Substitutions in a nanobody against a bacterial ABM domain-containing protein

Target, an ABM domain-containing protein from bacteria: MAVKILIKRKFKHGNIQAASRFVINNRSGAMQQPGYISSETLRSIDDKDKILVVSMWENMEAWEAWKNSEIRKANVAELNDYLIGEAEYERYSLGLPLE

Starting nanobody, numbered sequentially along the chain: QVQLQESGGGLVQAGGSLRLSCAASGSIFSDLDLGWYRQAPGKLRELVAAIDSGGSINYADSVKGRFTISRDNAKNTVYLQMNSLKAEDTAVYYCNALSQNGWSNRRYWGQGTQVTVSS

The two are predicted to dock like this:
């Protein structure tokens, strides 16, 4: 079942420009995964230091394989130096709970 | 939205050749990264060959020297020339396109075409 992954990042003031290459590297790496469907990178209108990545994956296994890959881990470790706190992850599936 | 249609699969003798084609519609073809994946029964889908929008090419080690990927931007078509086919090349072959349009990106798949290599 397809899933949407929301990754919320709060950057230290003025740091998004310096961190942009790592955000792009994460996007490029995710796009190479066979279970990747789509993604969008969004800036918050209300908080200029906040970036939202929304991605869609064929299933949770595909997302978890990418999230736990050595390539992603290394890039996230570099990206973390630019953040306030850690990235916040939210996971969604389509539809309503009908049971 | 990109639509992909594979053709050229079929039954072939070991040592033979096939040429797969994939016609794309619904987007600017020259901007797409394109590729071929395959999936044999009971196995994970694996990359066979890729050609990006800049023309850079990558092959799986198992097909290097035997398979050639190419693209014809005028015909909106990506090709896979498969030579010296082996039984282990038997799989469903999927065309793949990756649209990189700024900060909104999407991967597309065709329905697949069966390639069966008999001895």
């Amino acid at each position: 079942m397809a899933v949407k992954i929301l990754i919320k990042r709060k950057f230290k003031h003025g740091n998004i420009q310096a961190a942009s290459r790592f955000v792009i590297n994460n996007r490029s790496g995710a796009m190479q995964q066979p279970g990747y469907i789509s993604s969008e990178t969004l800036r918050s209108i209300d908080d200029k230091d906040k970036i939202l990545v929304v991605s869609m994956w064929e299933n949770m296994e595909a997302w978890e394989a990418w999230k736990n890959s050595e390539i992603r881990k290394a890039n996230v470790a570099e990206l973390n130096d630019y953040l306030i706190g850690e990235a916040e992850y939210e996971r969604y599936s389509l539809g309503l709970p009908l049971e | 939205q990109v639509q992909l249609q594979e053709s050229g699969g079929g039954l072939v003798q070991a040592g033979g050749s096939l040429r797969l084609s994939c016609a794309a519609s619904g987007s600017i073809f020259s901007d797409l990264d394109l590729g071929w994946y395959r999936q044999a029964p009971g196995k994970l889908r694996e990359l066979v060959a890729a050609i990006d929008s800049g023309g850079s090419i990558n092959y799986a080690d198992s097909v290097k020297g035997r398979f050639t990927i190419s693209r014809d931007n005028a015909k909106n078509t990506v090709y896979l020339q498969m030579n010296s086919l082996k039984a282990e090349d038997t799989a469903v072959y999927y065309c793949n396109a990756l649209s990189q349009n700024g900060w909104s990106n999407r991967r597309y798949w065709g329905q697949g075409t069966q390639v069966t290599v008999s001895s």

Binding was never measured, and all structures and outcomes here are computed predictions.

1. Q100W came out behind the starting design, the first reference, in the prediction. In the binder's CDR3, Gln100 had rested against target Met31, and tryptophan kept that contact while also reaching target Arg27. The added contact did not explain the setback, and Gln100 stayed.

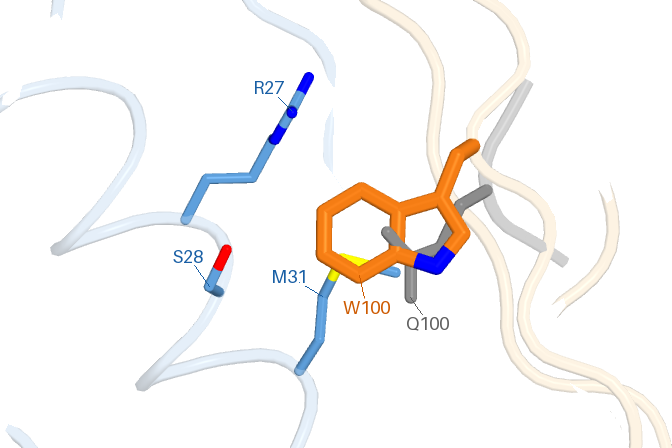
Q100W, with the old side chain in gray, the new one in orange and target Arg27, Ser28 and Met31 in blue. In every panel, a dashed line is a polar contact in that particular model; some don't hold up in repeat predictions, and the text doesn't count them.

2. L98I/Q100V increased predicted affinity and became the reference. In CDR3, Leu98 had touched target Met31 and Tyr36, whereas Ile98 touched only Met31. Val100 merely grazed target Arg27 and Met31, and binder Asn105 gained a hydrogen bond to Arg27. The two β-branched side chains may have steadied an extended CDR3 backbone, but their effects could not be separated.

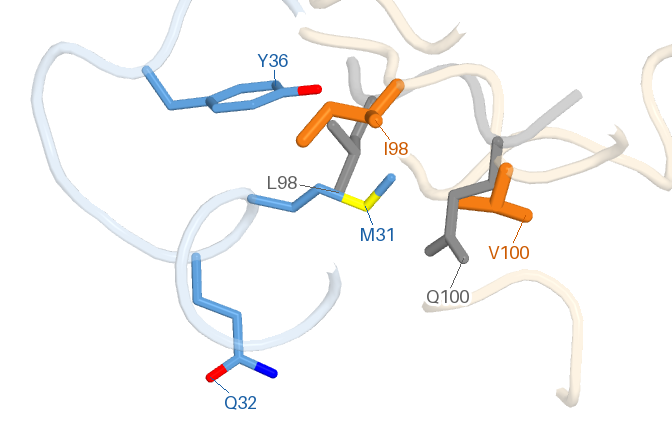
L98I/Q100V beside target Met31, Gln32 and Tyr36.

3. W103Y was expected to hurt binding and was not kept. Trp103 in CDR3 had lain against target Ile24, Arg27 and Thr41. Tyrosine retained only the packing and main-chain hydrogen bond with Thr41. Binder Asn105 also lost its bond to Arg27, although binder Arg107 gained one to the backbone of target Pro34. In this setting, the smaller ring probably covered the target's helix less well.

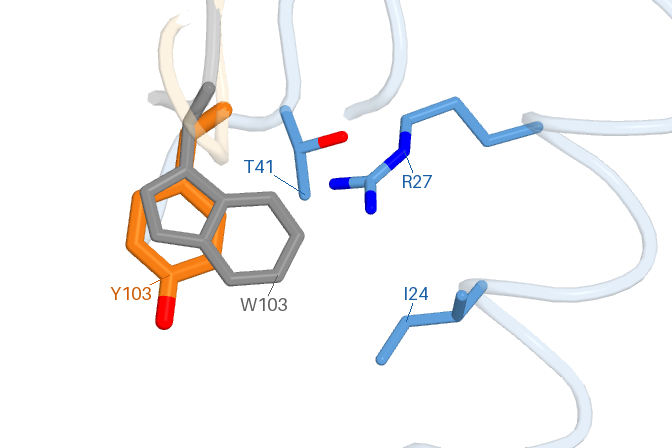
W103Y with target Ile24, Arg27 and Thr41.

4. N58I left predicted affinity about the same, and the reference stood. Asn58 in CDR2 had made no lasting contact, and isoleucine only brushed target Gln32, apparently too far out on the rim to bury useful hydrophobic surface.

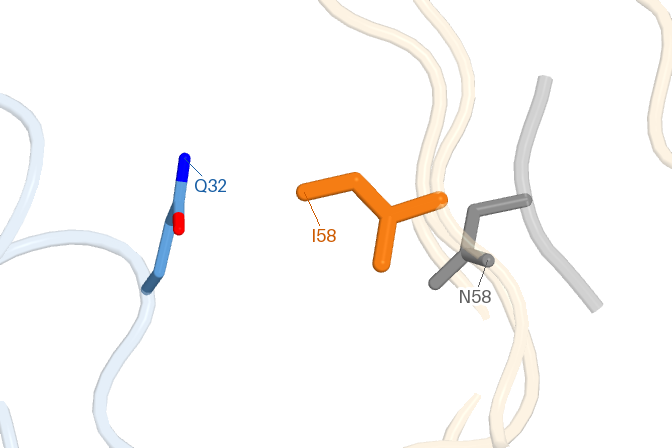
N58I near target Gln32.

5. S104D/N105G came out far behind in the prediction and was dropped. The variant had no reliable placement on the target. Binder Ser104 had skimmed target Ser39 and Glu40, while binder Asn105 had touched target Met31, hydrogen-bonded to Arg27 and bonded through its backbone to Tyr36 and Ser39. Aspartate may have been repelled by Glu40, or glycine may have loosened the backbone that paired with the target's strand.

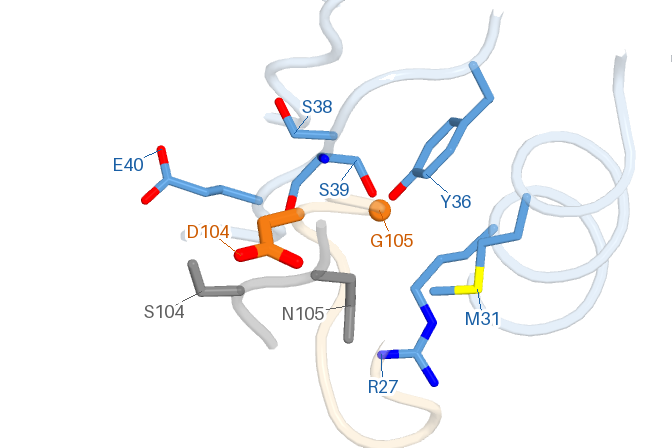
S104D/N105G laid onto the earlier design's pose, with target Arg27, Met31, Tyr36, Ser39 and Glu40.

6. With N96T/W103Y/N105R, predicted affinity increased, and all three substitutions entered the reference. The binder shifted on the target. Thr96 met target Met31, where Asn96 had made no stable contact. Tyr103 gave up tryptophan's packing with target Ile24 and Arg27, but held Thr41 and hydrogen-bonded to Ser20. Arg105 kept the main-chain pairing with target Ser39, trading asparagine's other contacts for packing along Val23 and Arg27 and a bond to the Val23 backbone. Elsewhere in the binder, Asp33 formed a salt bridge with target Arg27, Gly102 lost its bond to that residue, and Tyr37 bonded to the backbone of target Met31 and Gln32. Since W103Y alone had hurt, the gain presumably depended on one or both of its partners.

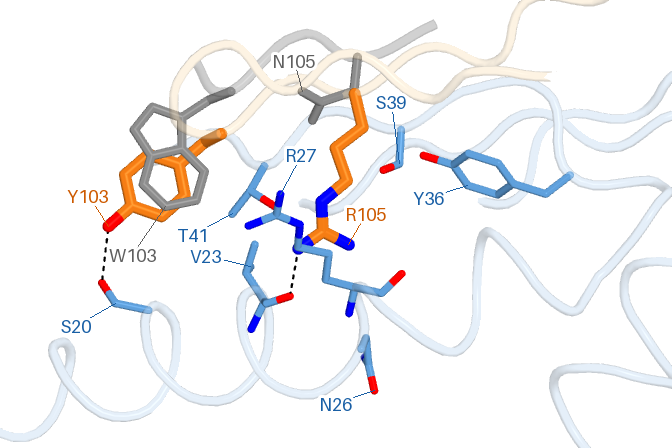
W103Y/N105R among target Ser20, Val23, Arg27, Ser39 and Thr41.

7. L34S/R107W sharply decreased predicted affinity and was discarded. No dependable complex emerged. Arg107 in CDR3 had hydrogen-bonded to the backbone of target Ala30, Met31 and Gln33, lain against Tyr36 and Ile37, and paired its main chain with Ile37. Arginine suits the exposed carbonyls at a helix end, and tryptophan probably could not replace that network. Leu34 in CDR1 had hardly reached target Met31, but serine there may have weakened the nanobody's core.

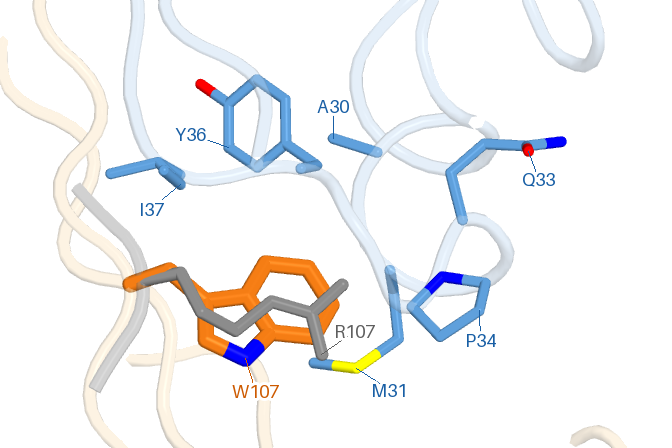
R107W laid onto the earlier design's pose, with target Ala30, Met31, Gln33, Tyr36 and Ile37.

8. D31G/R105F/R107G was expected to hurt greatly, so the reference was unchanged. The variant's position was too uncertain to assign contacts. Asp31 in CDR1 had had no consistent partner, and binder Arg105 had lain along target Val23 and Arg27. Glycine at 107 removed the side chain that bonded to the end of the target's helix, a plausible cause that this variant did not isolate.

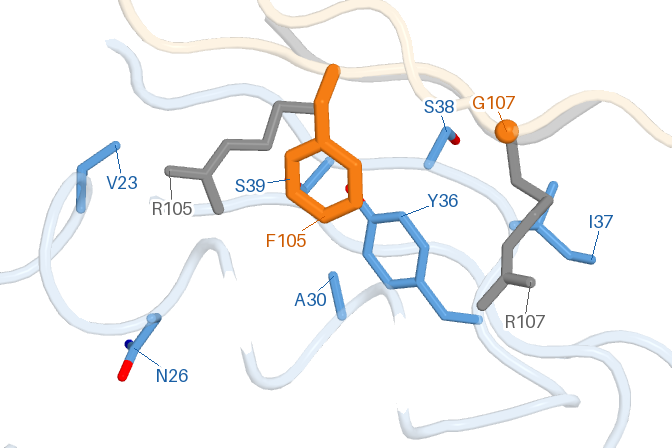
R105F/R107G laid onto the earlier design's pose, with target Val23, Ala30, Tyr36, Ile37 and Ser39.

9. The prediction put I98Y/R105G far behind, and it was set aside. It gave no trustworthy binding arrangement. In the reference, binder Ile98 had nestled among target Ala30, Met31 and Tyr36, where tyrosine may have been too bulky. Glycine at 105 also removed the side chain covering target Val23 and Arg27, so either substitution could have been responsible.

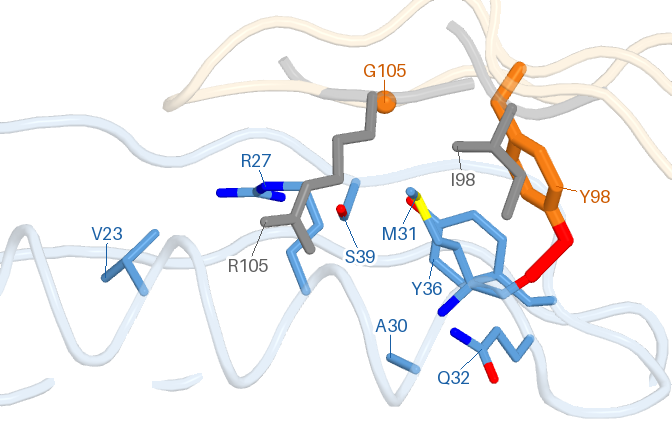
I98Y/R105G with target Val23, Arg27, Ala30, Met31 and Tyr36.

10. I98T alone caused a large decrease in predicted affinity, and Ile98 was retained. The binder could no longer be placed with confidence. Threonine keeps isoleucine's β-branch but is shorter and carries a hydroxyl, which suggested that the patch formed by target Ala30, Met31 and Tyr36 needed more nonpolar bulk than it could supply.

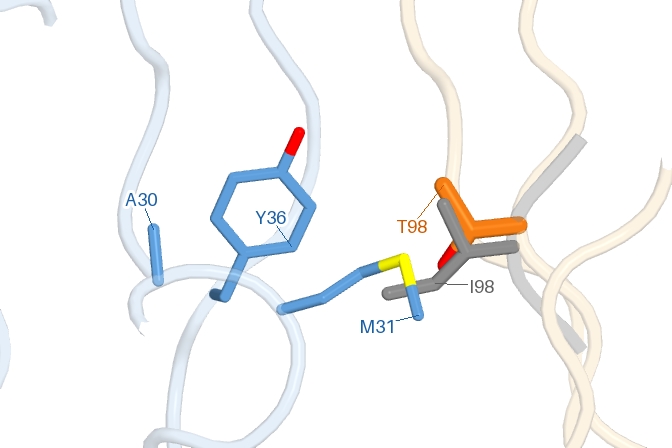
I98T beside target Ala30, Met31 and Tyr36.

11. I98L/Y103L fell far behind the reference in the prediction and was not adopted. Its contacts could not be resolved. Leucine at 103 lacked the ring and hydroxyl of a tyrosine that had touched target Thr41 and bonded to Ser20. Leucine at 98 had been accommodated in the starting design, but may have fitted target Ala30, Met31 and Tyr36 less well after the binder shifted.

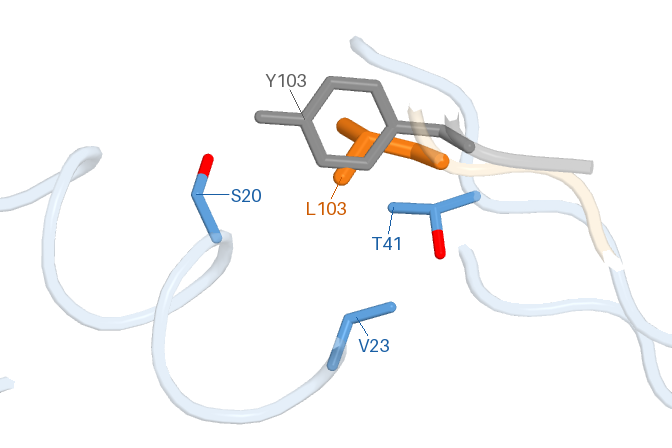
Y103L with target Ser20, Val23 and Thr41.

12. Predicted affinity decreased steeply with R105V/R107K, and both arginines stayed. Val105 touched target Arg27, Met31 and Tyr36 but no longer Val23. Lys107 bonded to the backbone of target Met31 without reaching Ala30 or Gln33, consistent with an amine spanning less than a guanidinium group. Both positions kept their strand pairing. The salt bridge from binder Asp33 to target Arg27 disappeared, as did framework contacts from Tyr37 to target Met31 and Leu47 to target Gln32. Binder Arg45 and Gly102 regained their links to target Glu58 and Arg27, respectively, suggesting a slide toward the starting arrangement.

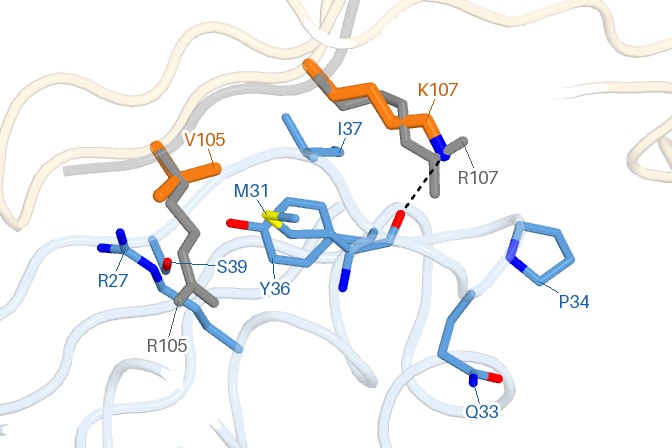
R105V/R107K among target Arg27, Met31, Gln33, Tyr36, Ile37 and Ser39.

13. R105F was expected to help and became the reference. Like arginine, Phe105 lay against target Val23 and Arg27 and paired with Ser39. It lost the bond to the Val23 backbone but gained one from its own backbone to target Tyr36, while binder Tyr103 stopped packing against target Thr41. A neutral ring probably covered the helix without placing another positive charge beside Arg27. This also pointed to R107G or D31G as the trouble in variant 8.

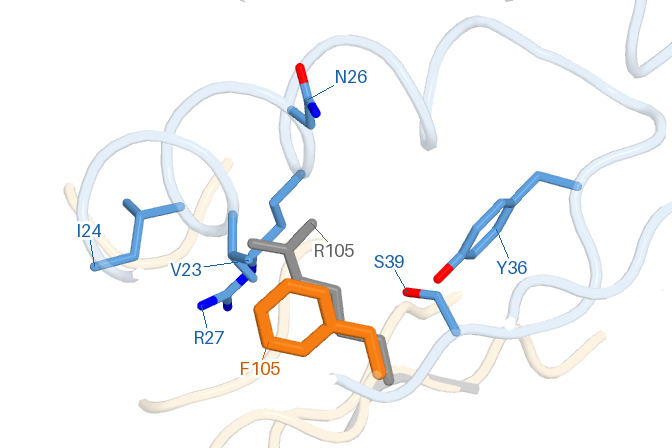
R105F beside target Val23, Arg27, Tyr36 and Ser39.

14. N58G/T96V/Y103I came out far behind in the prediction and was dropped. No credible complex was obtained. In the binder, Asn58 had only grazed target Gln32, Thr96 had touched target Met31, and Tyr103 had rested on target Ser20 and Val23 while pairing with Thr41. Losing the aromatic ring may have mattered, though the other substitutions could not be excluded.

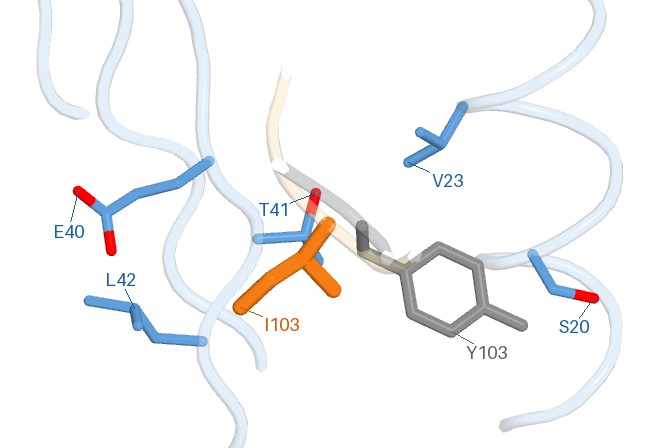
Y103I laid onto the earlier design's pose, with target Ser20, Val23 and Thr41.

15. R106L decreased predicted affinity and was not carried forward. Arg106 in CDR3 had leaned on target Ser38, whereas leucine made only glancing contact with Ile37 and Ser38. Binder Tyr103 and Ser104 gained packing with target Ile24 and Glu40, respectively, but the Tyr103 backbone now bonded to the side chain of target Thr41 instead of its main chain. Weaker strand pairing may have outweighed the new packing.

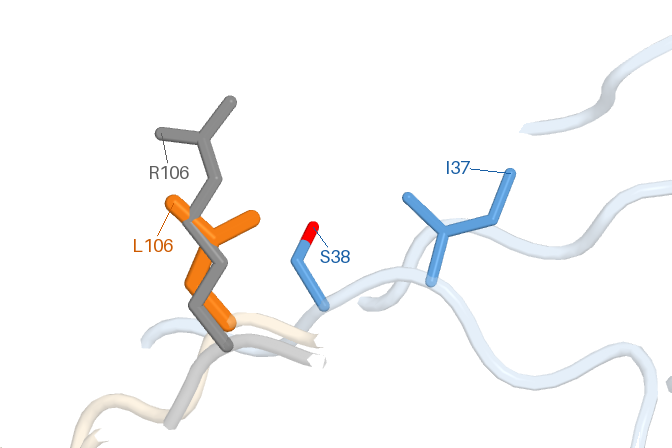
R106L next to target Ile37 and Ser38.

16. G35N/I98L/Y103R was expected to hurt severely, and the reference held. The binder found no well-defined position. Asparagine added bulk where binder Gly35 had just reached target Met31, leucine reshaped the contact with target Ala30, Met31 and Tyr36, and arginine replaced a ring on target Ser20 and Val23 with a flexible charged chain. Any of these could have contributed.

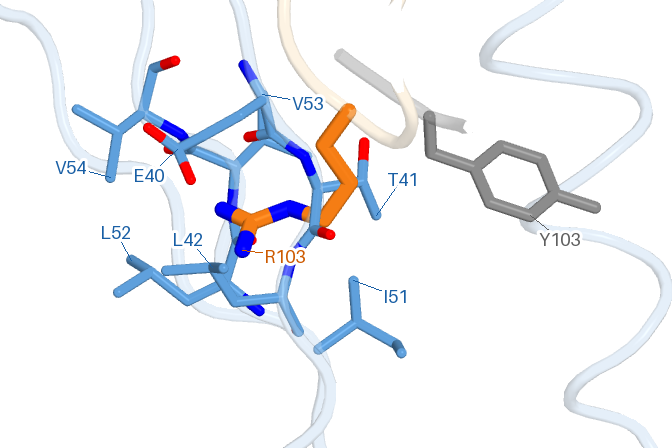
Y103R laid onto the earlier design's pose, with target Glu40, Thr41, Leu42 and Val53.

17. With L32I/I98F, predicted affinity decreased greatly, and neither substitution was kept. CDR1 position 32 had no persistent target contact before or after. Phe98 touched target Ala30, Met31 and Tyr36, as isoleucine had. However, binder Thr96 lost its packing with Met31 and binder Arg107 with Tyr36, while binder Tyr103 and Phe105 gained contacts with target Thr41 and Tyr36, respectively. The larger ring may have crowded its neighbors, although an effect of Ile32 on the fold remained possible.

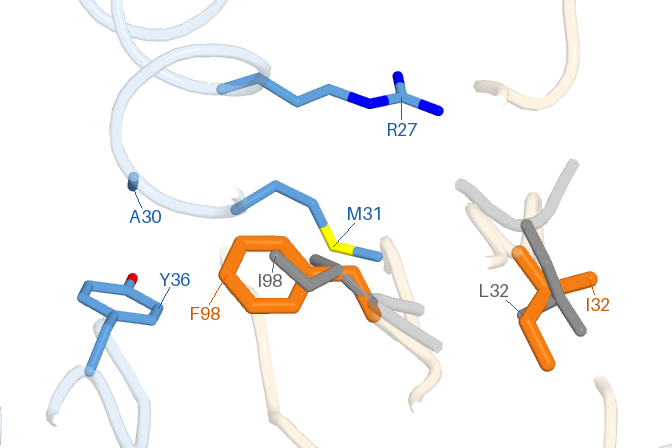
L32I/I98F with target Arg27, Ala30, Met31 and Tyr36.

18. I98M/R107M ended far behind in the prediction and was discarded. Its placement on the target was unreliable. Methionine at 107 could not donate arginine's side-chain hydrogen bonds to the backbone of target Ala30, Met31 and Gln33, and at 98 it replaced a compact branched side chain with a flexible one. Either loss might have sufficed.

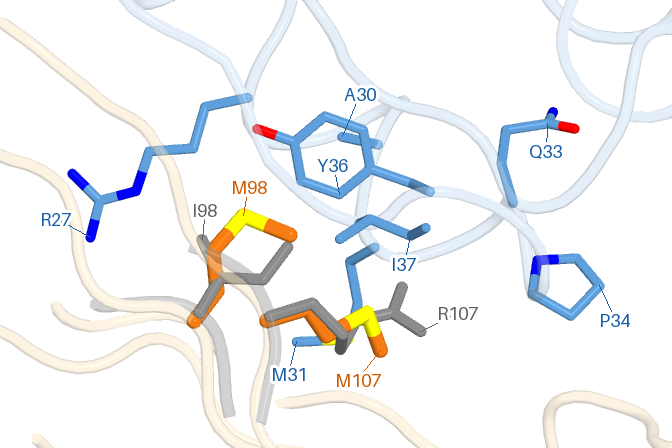
I98M/R107M laid onto the earlier design's pose, with target Ala30, Met31, Gln33, Tyr36 and Ile37.

The best design was variant 13, which carried N96T/L98I/Q100V/W103Y/N105F relative to the start. It came out far ahead of the starting nanobody in the prediction, with a confidently modelled interface.

Final sequence: QVQLQESGGGLVQAGGSLRLSCAASGSIFSDLDLGWYRQAPGKLRELVAAIDSGGSINYADSVKGRFTISRDNAKNTVYLQMNSLKAEDTAVYYCTAISVNGYSFRRYWGQGTQVTVSS

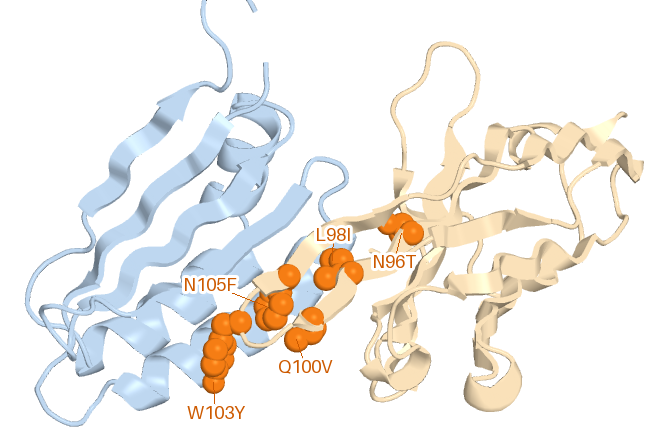
The whole final complex, with the target in pale blue, the binder in pale orange and side chains that differ from the start as orange spheres.

Against this target, the predictions favored a CDR3 that paired with a strand while its side chains covered the neighboring helix. The backbones of binder residues 103, 105 and 107 bonded to target Thr41, Ser39 and Ile37, respectively. Position 105 did best with phenylalanine against target Val23 and Arg27. Position 103 appeared to need an aromatic ring, with tryptophan preferred before the binder shifted and tyrosine serving afterward. Arginine at 107 supplied hydrogen bonds to the helix end, and every variant lacking it fared much worse, though none changed it alone. Position 98 favored compact, nonpolar isoleucine against target Ala30, Met31 and Tyr36.

Around this core, the favored binder set Asp33 and Val100 against target Arg27, Thr96 and Tyr37 against target Met31, Leu47 against target Gln32, and Arg106 against target Ser38. Single substitutions argued directly against threonine at 98 and leucine at 106. Combined substitutions argued, less certainly, against aromatic bulk at 98, nonaromatic residues at 103 and glycine at 105. Extra contact alone, as with tryptophan at 100, was not enough to increase predicted affinity.